# Fitting a nanobody to a mixed helix and strand surface

A surface that mixes acidic side chains, histidines and small nonpolar patches poses a chemical problem: a binder must cover the greasy parts without stranding polar groups away from water. Here that surface belongs to a Roadblock/LAMTOR2 domain-containing protein from Lichenibacterium ramalinae, and the binder is a nanobody. All structures are computed, and every verdict on binding comes from a prediction about the interface rather than a measurement.

Target sequence: MHIQADADADTHGRAADAEFRAMLAPIMAGARARGVADGLELLGVGAVLIDATGCVLHAGERGRRMMAGWLRVVERHLVAERPGDDHAIAELLGSAIAGRPTPGGLRLGGLGGEPSLTVRALVFPSDEGSAQRLHAVLVLDET

Starting nanobody: QVQLVESGGGLVQPGRSLRLSCAASGYISSGFIMAWYRQAPGKQRELVASIRFETYTYYADSVKGRFTISRDNGKNTVYLQMNSLKPEDTAVYYCNVPGGSYWGQGTQVTVSS

The two are predicted to dock like this:
Amino acid sequence: MHIQADADADTHGRAADAEFRAMLAPIMAGARARGVADGLELLGVGAVLIDATGCVLHAGERGRRMMAGWLRVVERHLVAERPGDDHAIAELLGSAIAGRPTPGGLRLGGLGGEPSLTVRALVFPSDEGSAQRLHAVLVLDET
Amino acid sequence: QVQLVESGGGLVQPGRSLRLSCAASGYISSGFIMAWYRQAPGKQRELVASIRFETYTYYADSVKGRFTISRDNGKNTVYLQMNSLKPEDTAVYYCNVPGGSYWGQGTQVTVSS
């Protein structure tokens, strides 16, 4: 098995993202979100998979647990429990769908020592195809 | 890419009403937030009202009880009914989705004697 980051692949962050996408491309062709979700679960990553319109394709078991109390899925849309969080999550998603993910993600909570939830969007370059194809992964982190 | 076009602005006397419309060029699921913003000269753009699922609404404190947002999903159109208008409501009004990068020309609302 050869994974070589040579001069064409470049060693900065874009090369790593390109290798990740190339490895996943056969899985994600035709909007195959289940395989991505299963892989993330095996890695212990809480995740929510988003289609090209910003709707939820799938939330892994760990992702659903982390969302509890913060976010929920209503009719395939990600909705926040707190009103202020609702606009913040909508802006994160809207920017990601527009191809401009928010640097550093979004942190919900954490004021006054309360728990927090960090949400980061990883966006794949657009592919021609159905609006229901995998477009982005929201990675969740509890702190 | 969906484009949003604002209309319905104008010059009115204090206490009067206006209804703004925001027409989308394509489908936007009712589950997404559609919002009205406004920007007065020399001030930052501020959120005025928003809606999702036809009935989940938000209003800024400065407009509560006077403004009503509504949505016609069959026509991809969002409305802002502005009653009891005050001079401080004078601004260019824009509609957008949160995180959207497109901002149209907006529609001017001027409330003056």

Residues are numbered sequentially along each chain, not by an antibody scheme. Each step edits the working design, meaning the best one so far, and is compared with it.

## The starting contacts

Along the target's strands, the binder's Ser29 hydrogen-bonds to His77, while its Phe32 and Phe53 lie against that same histidine. On the target's helical side, Asp86 forms a salt bridge with binder Arg52, and His87 is met by binder Ile33, Leu47 and Ser50.

The sequence containing leucine in place of Phe53 (CDR2) and proline in place of Gly99 (CDR3) is predicted to bind far more loosely. Phe53 covers the target's Val74, Glu75 and His77, while Gly99 only grazes its helix. The variant cannot be placed reliably, so either the missing ring or the stiffened loop could be responsible.

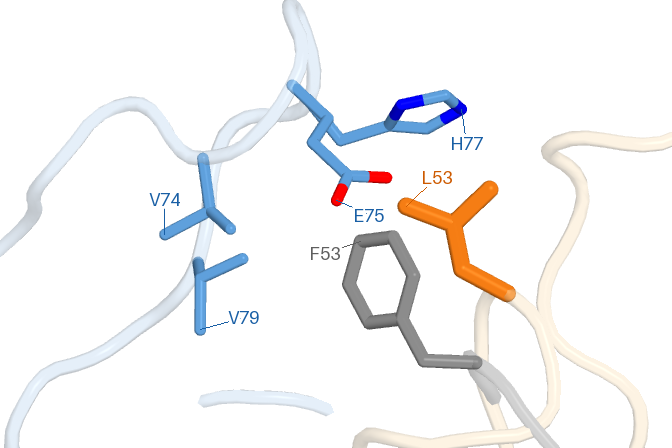
Leucine in place of binder Phe53 near Val74, Glu75 and His77, with the old side chain gray, the new one orange and target residues blue. These views use one predicted model apiece and draw its polar contacts as dashes; the text goes by what most predictions agree on, which may be fewer bonds.

After tryptophan is put in place of both Ile33 (CDR1) and Phe53, the binder shows a large loss in predicted affinity. Ile33 rests on the target's Asp86 and His87. Two bulky indoles may crowd the interface, but no dependable model emerges to show it.

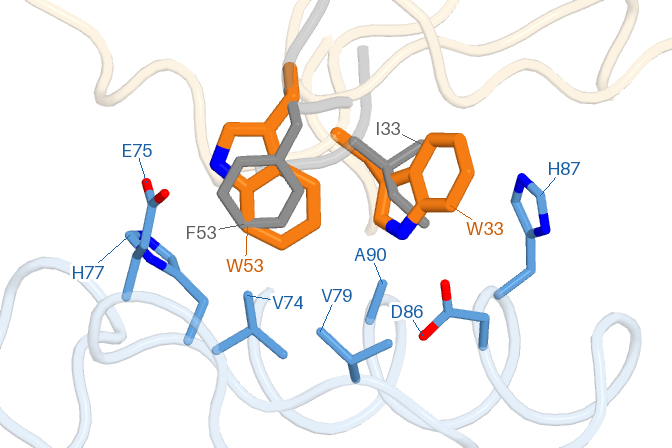
Tryptophans in place of binder Ile33 and Phe53, with target Val74, His77, Asp86 and His87.

With threonine in place of Gly99, the modelled interaction is favoured. Glycine brushes the target's Glu91, Gly94 and Ser95, whereas threonine lightly reaches Thr53, Ala90, Leu93, Gly94 and Ile97. A small branched side chain plausibly suits this largely nonpolar patch. Thr99 enters the working design.

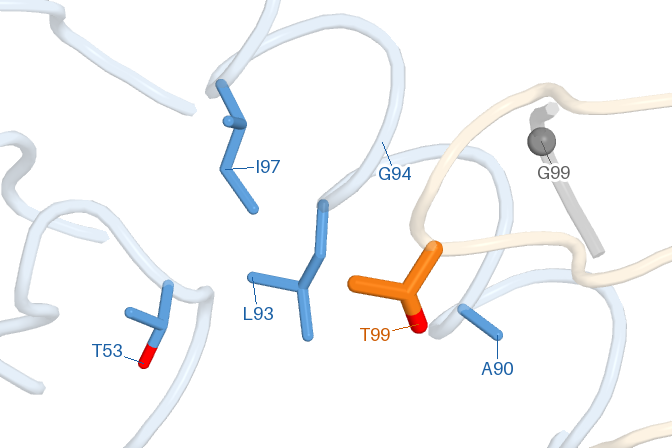
Threonine in place of binder Gly99, with target Thr53, Ala90, Leu93 and Ile97.

With tyrosine in place of Gly31 (CDR1), the predicted hold loosens sharply. Glycine makes only a glancing contact with the target's His77. The variant has no trustworthy bound arrangement, and the contacts leave the loss unexplained.

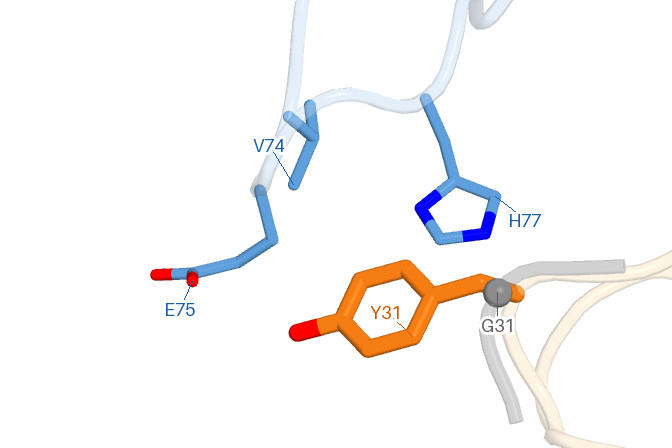
Tyrosine in place of binder Gly31, with target Val74, Glu75 and His77.

The sequence containing serine in place of Thr99 is expected to bind more loosely. Serine still skims the target's Ala90, Gly94 and Ile97 but no longer reaches Thr53 or Leu93. Since threonine outperforms both glycine and serine, its methyl group is probably useful.

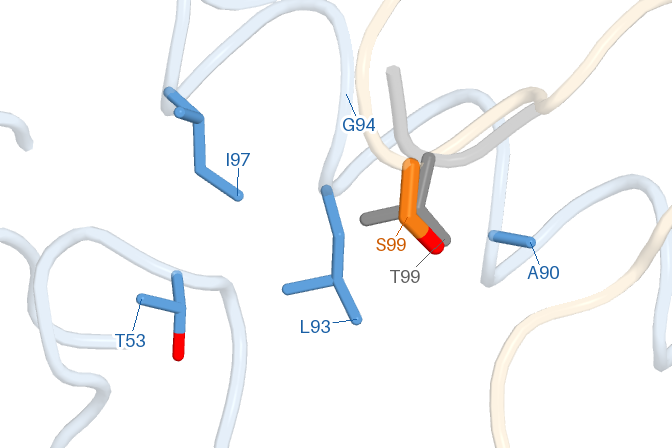
Serine in place of binder Thr99, with target Thr53, Leu93 and Ile97.

After aspartate is put in place of Ser50 and leucine in place of Tyr58, both in CDR2, predicted affinity falls steeply. Ser50 hydrogen-bonds to the target's His87, and Tyr58 lies on its Pro83. No reliable complex results. Adding negative charge to face an acidic helix may be costly, as may removing a ring from the proline.

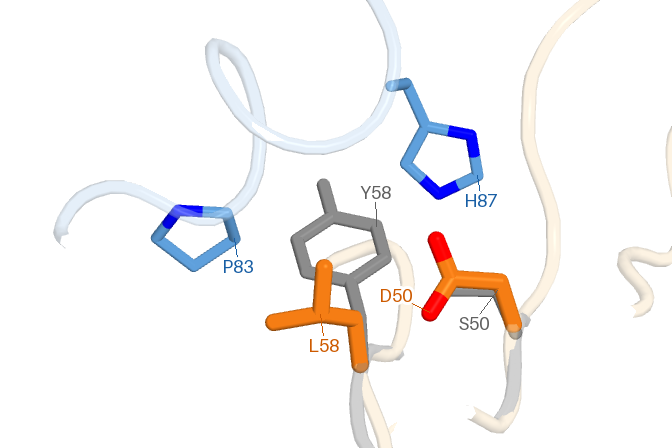
Aspartate in place of binder Ser50 and leucine in place of Tyr58, with target Pro83 and His87.

## CDR1 at the strands, and the loops beside it

With proline in place of Phe32, the computed interaction is disfavoured. Proline still touches the target's His77, and binder Ser50 gains packing against His87, but the hydrogen bond from binder Ser29 to His77 disappears. Proline restricts the backbone and may bend CDR1 out of position.

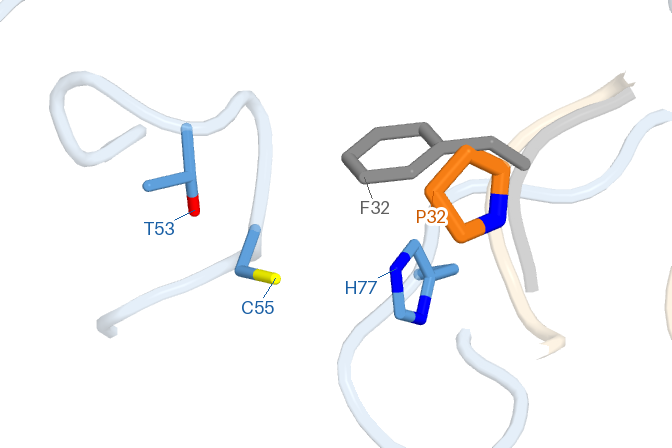
Proline in place of binder Phe32, with target Thr53, Cys55 and His77.

With phenylalanine in place of Gly31 and glutamine in place of Ser101 (CDR3), the modelled hold tightens. Phe31 spreads over the target's Val74, Glu75 and His77. Where serine scarcely meets the target's Gly94, the longer Gln101 lies against it and hydrogen-bonds to Arg100.

The neighbours adjust too. Binder Tyr56 gains hydrogen bonds to the target backbone at Ala80 and Glu81 and settles on Pro83, while binder Phe53 gives up Glu75 and His77, and Ser29 loses its hydrogen bond. The credit cannot be divided between the edits, and both are carried forward. The earlier trouble with tyrosine at 31 seems not to be ring size alone; its hydroxyl or the absence of Gln101 could matter.

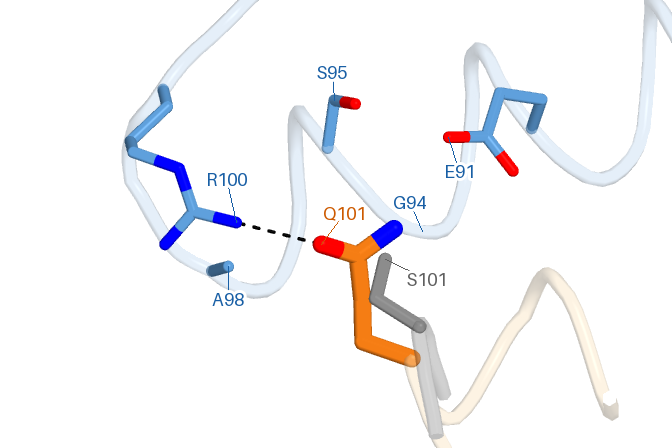
Glutamine in place of binder Ser101, with target Gly94 and Arg100.

The sequence containing methionine in place of Phe31 and aspartate in place of Arg52 (CDR2) is predicted to bind much more loosely. Besides its salt bridge with the target's Asp86, Arg52 hydrogen-bonds to the Leu78 backbone and lies along Val79. Aspartate would set like charges together. That is the likelier cause, although the Phe31 ring goes too and no credible complex is available to inspect.

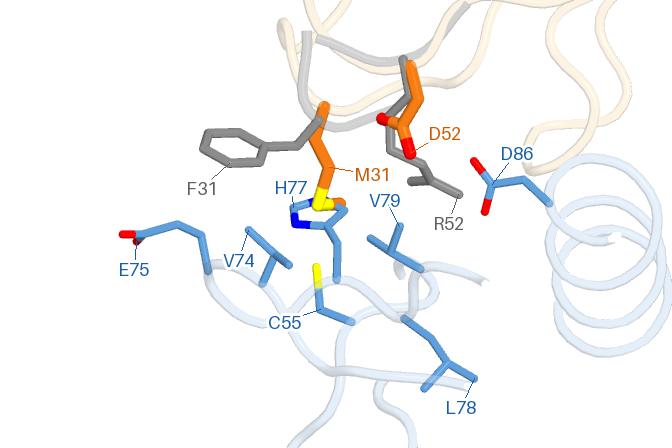
Methionine in place of binder Phe31 and aspartate in place of Arg52, with target His77, Leu78, Val79 and Asp86.

## CDR2 where strand turns into helix

After isoleucine is put in place of Tyr56, the binder suffers a large loss in computed affinity. Tyrosine hydrogen-bonds to the target backbone at Ala80 and Glu81 and rests on Pro83 and Asp86. Isoleucine keeps only Pro83, and binder Arg52 also loses its bond to the Leu78 backbone. Nonpolar bulk apparently cannot replace a ring that also satisfies exposed backbone groups.

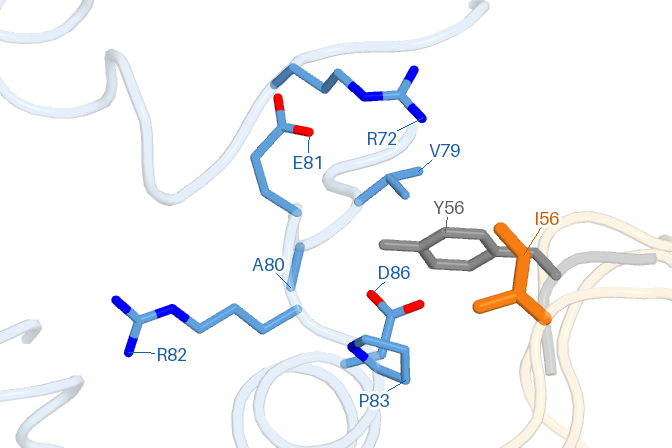
Isoleucine in place of binder Tyr56, with target Ala80, Glu81, Pro83 and Asp86.

With leucine in place of Tyr56 and tyrosine in place of Thr99, the predicted interaction is strongly disfavoured. The variant finds no convincing position. Leucine, like isoleucine, has no polar group to offer the target's Ala80 and Glu81, which may be enough to explain the loss. Whether a ring fits at 99 remains open.

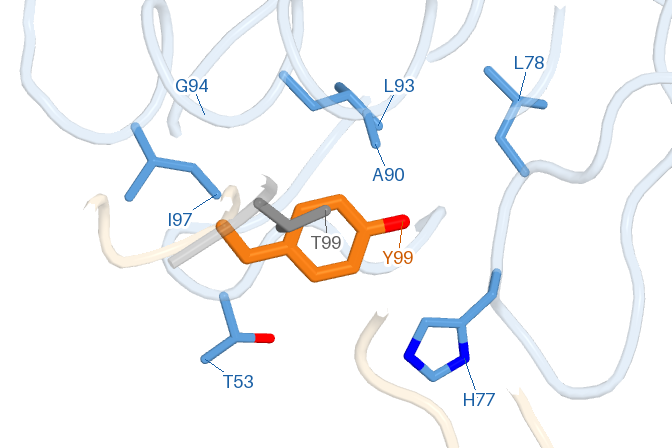
Tyrosine in place of binder Thr99, with target Ala90, Leu93, Gly94 and Ile97.

## Contacts across the strands and helix

With serine in place of Phe31, the modelled hold loosens. Serine hydrogen-bonds to the target's Glu75 and still touches His77, but loses Val74. This single edit shows that Phe31 contributes, and suggests that its broad coverage is worth more than one hydrogen bond.

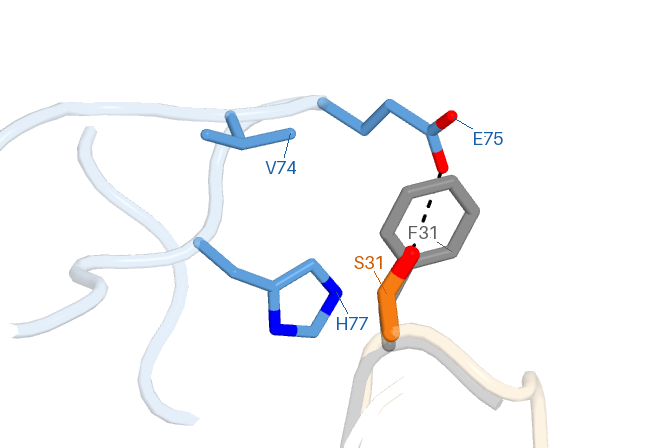
Serine in place of binder Phe31, with target Val74, Glu75 and His77.

The sequence containing tyrosine in place of Phe53 and glycine in place of Pro98 (CDR3) is expected to bind far more loosely. Phe53 now rests only on the target's Val74, and Pro98 lies on Ala90 and Glu91. A hydroxyl may sit poorly beside valine, and glycine removes both contact surface and rigidity. With no dependable model, neither edit can be singled out.

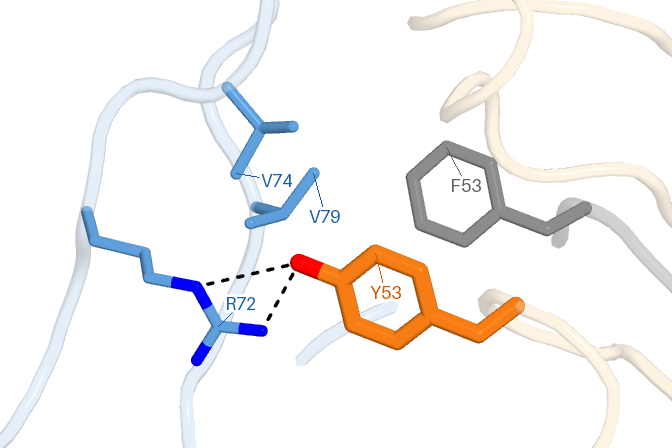
Tyrosine in place of binder Phe53, with target Arg72, Val74 and Val79.

After serine is put in place of Phe31 and proline in place of Phe32, predicted affinity drops heavily. Each edit has already cost something separately. Together they remove both CDR1 rings from the target's His77, which may be why the binder can no longer be placed reliably.

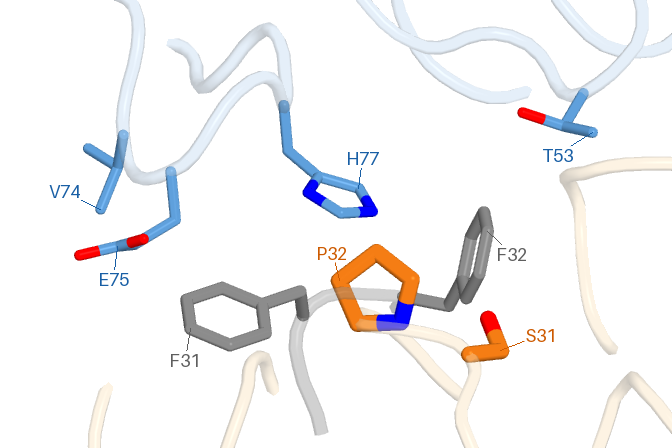
Serine in place of binder Phe31 and proline in place of Phe32, with target Val74, Glu75 and His77.

With serine in place of Phe31 and glycine in place of Pro98, the computed interaction is strongly disfavoured. No credible complex forms in the model. Ser31 alone causes a smaller loss, so Gly98 appears to add to it, perhaps by freeing CDR3 from the target's Ala90 and Glu91.

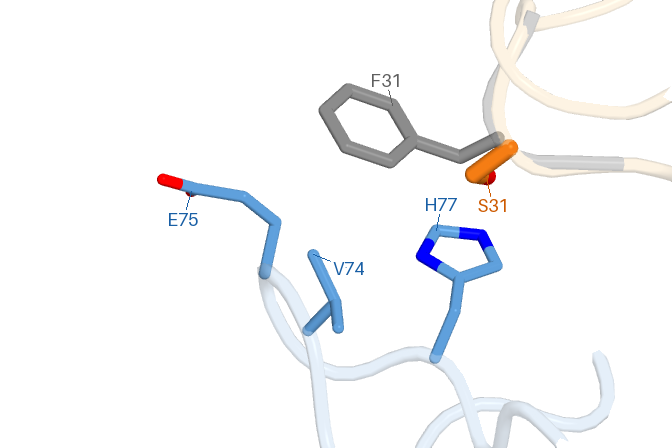
Serine in place of binder Phe31, with target Val74, Glu75 and His77.

With valine in place of Ile33 and phenylalanine in place of Tyr58, the predicted hold tightens. Valine keeps the target's Asp86 and trades His87 for Ala90. Phenylalanine covers Pro83 and Gly84 just as tyrosine does, so the hydroxyl seems dispensable. The trimmed side chains may fit more closely, but the contacts do not reveal which edit helps. Both are kept.

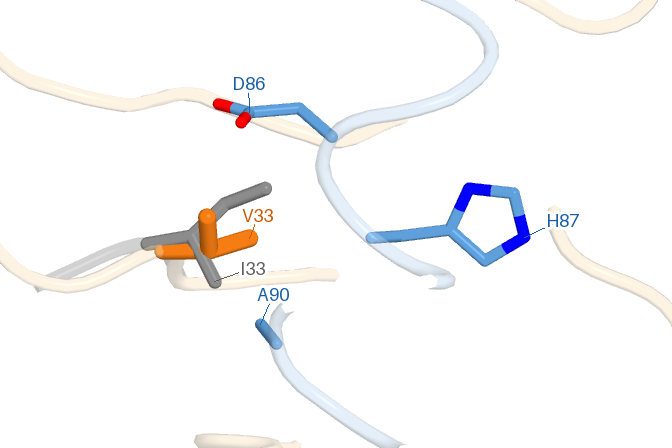
Valine in place of binder Ile33, with target Asp86, His87 and Ala90.

## What the target wants

The best design carries Phe31, Val33, Phe58, Thr99 and Gln101. It is predicted to bind far better than the starting nanobody, with a confidently modelled interface.

Final sequence: QVQLVESGGGLVQPGRSLRLSCAASGYISSFFVMAWYRQAPGKQRELVASIRFETYTFYADSVKGRFTISRDNGKNTVYLQMNSLKPEDTAVYYCNVPTGQYWGQGTQVTVSS

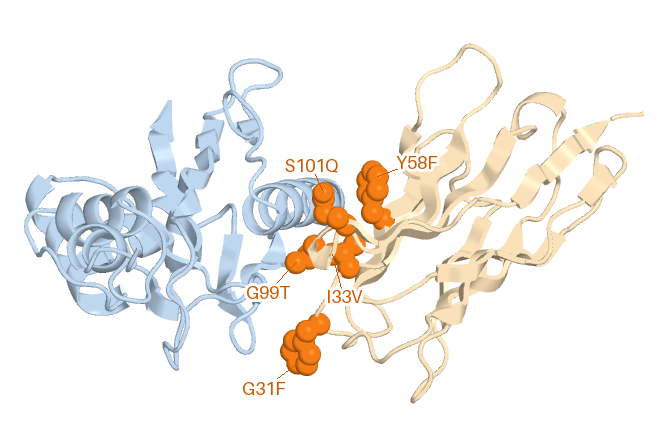
The final complex, with the target pale blue, the binder pale orange and side chains that differ from the start as orange spheres.

At the strands, the predictions favor phenylalanine at binder positions 31 and 32, covering the target's His77. Binder Phe53 on Val74 is worth keeping, although it is only ever replaced alongside another edit. Where strand turns into helix, they favor binder Tyr56 for its bonds to the Ala80 and Glu81 backbone, with binder Arg52 pairing with Asp86 and a ring at 58 over Pro83.

Along the helix, the favored design uses compact side chains: Val33, Pro98 and Thr99. Binder Gln101 reaches the target's Arg100, while framework Tyr37 hydrogen-bonds to Glu91 and Leu47 rests on His87.

The predictions argue against an aliphatic residue at binder position 56, tyrosine or serine at 31, proline at 32, and shrinking Thr99. Less certainly, because the evidence comes from paired edits, they discourage aspartate at 50 or 52, tryptophan at 33 or 53, and glycine at 98.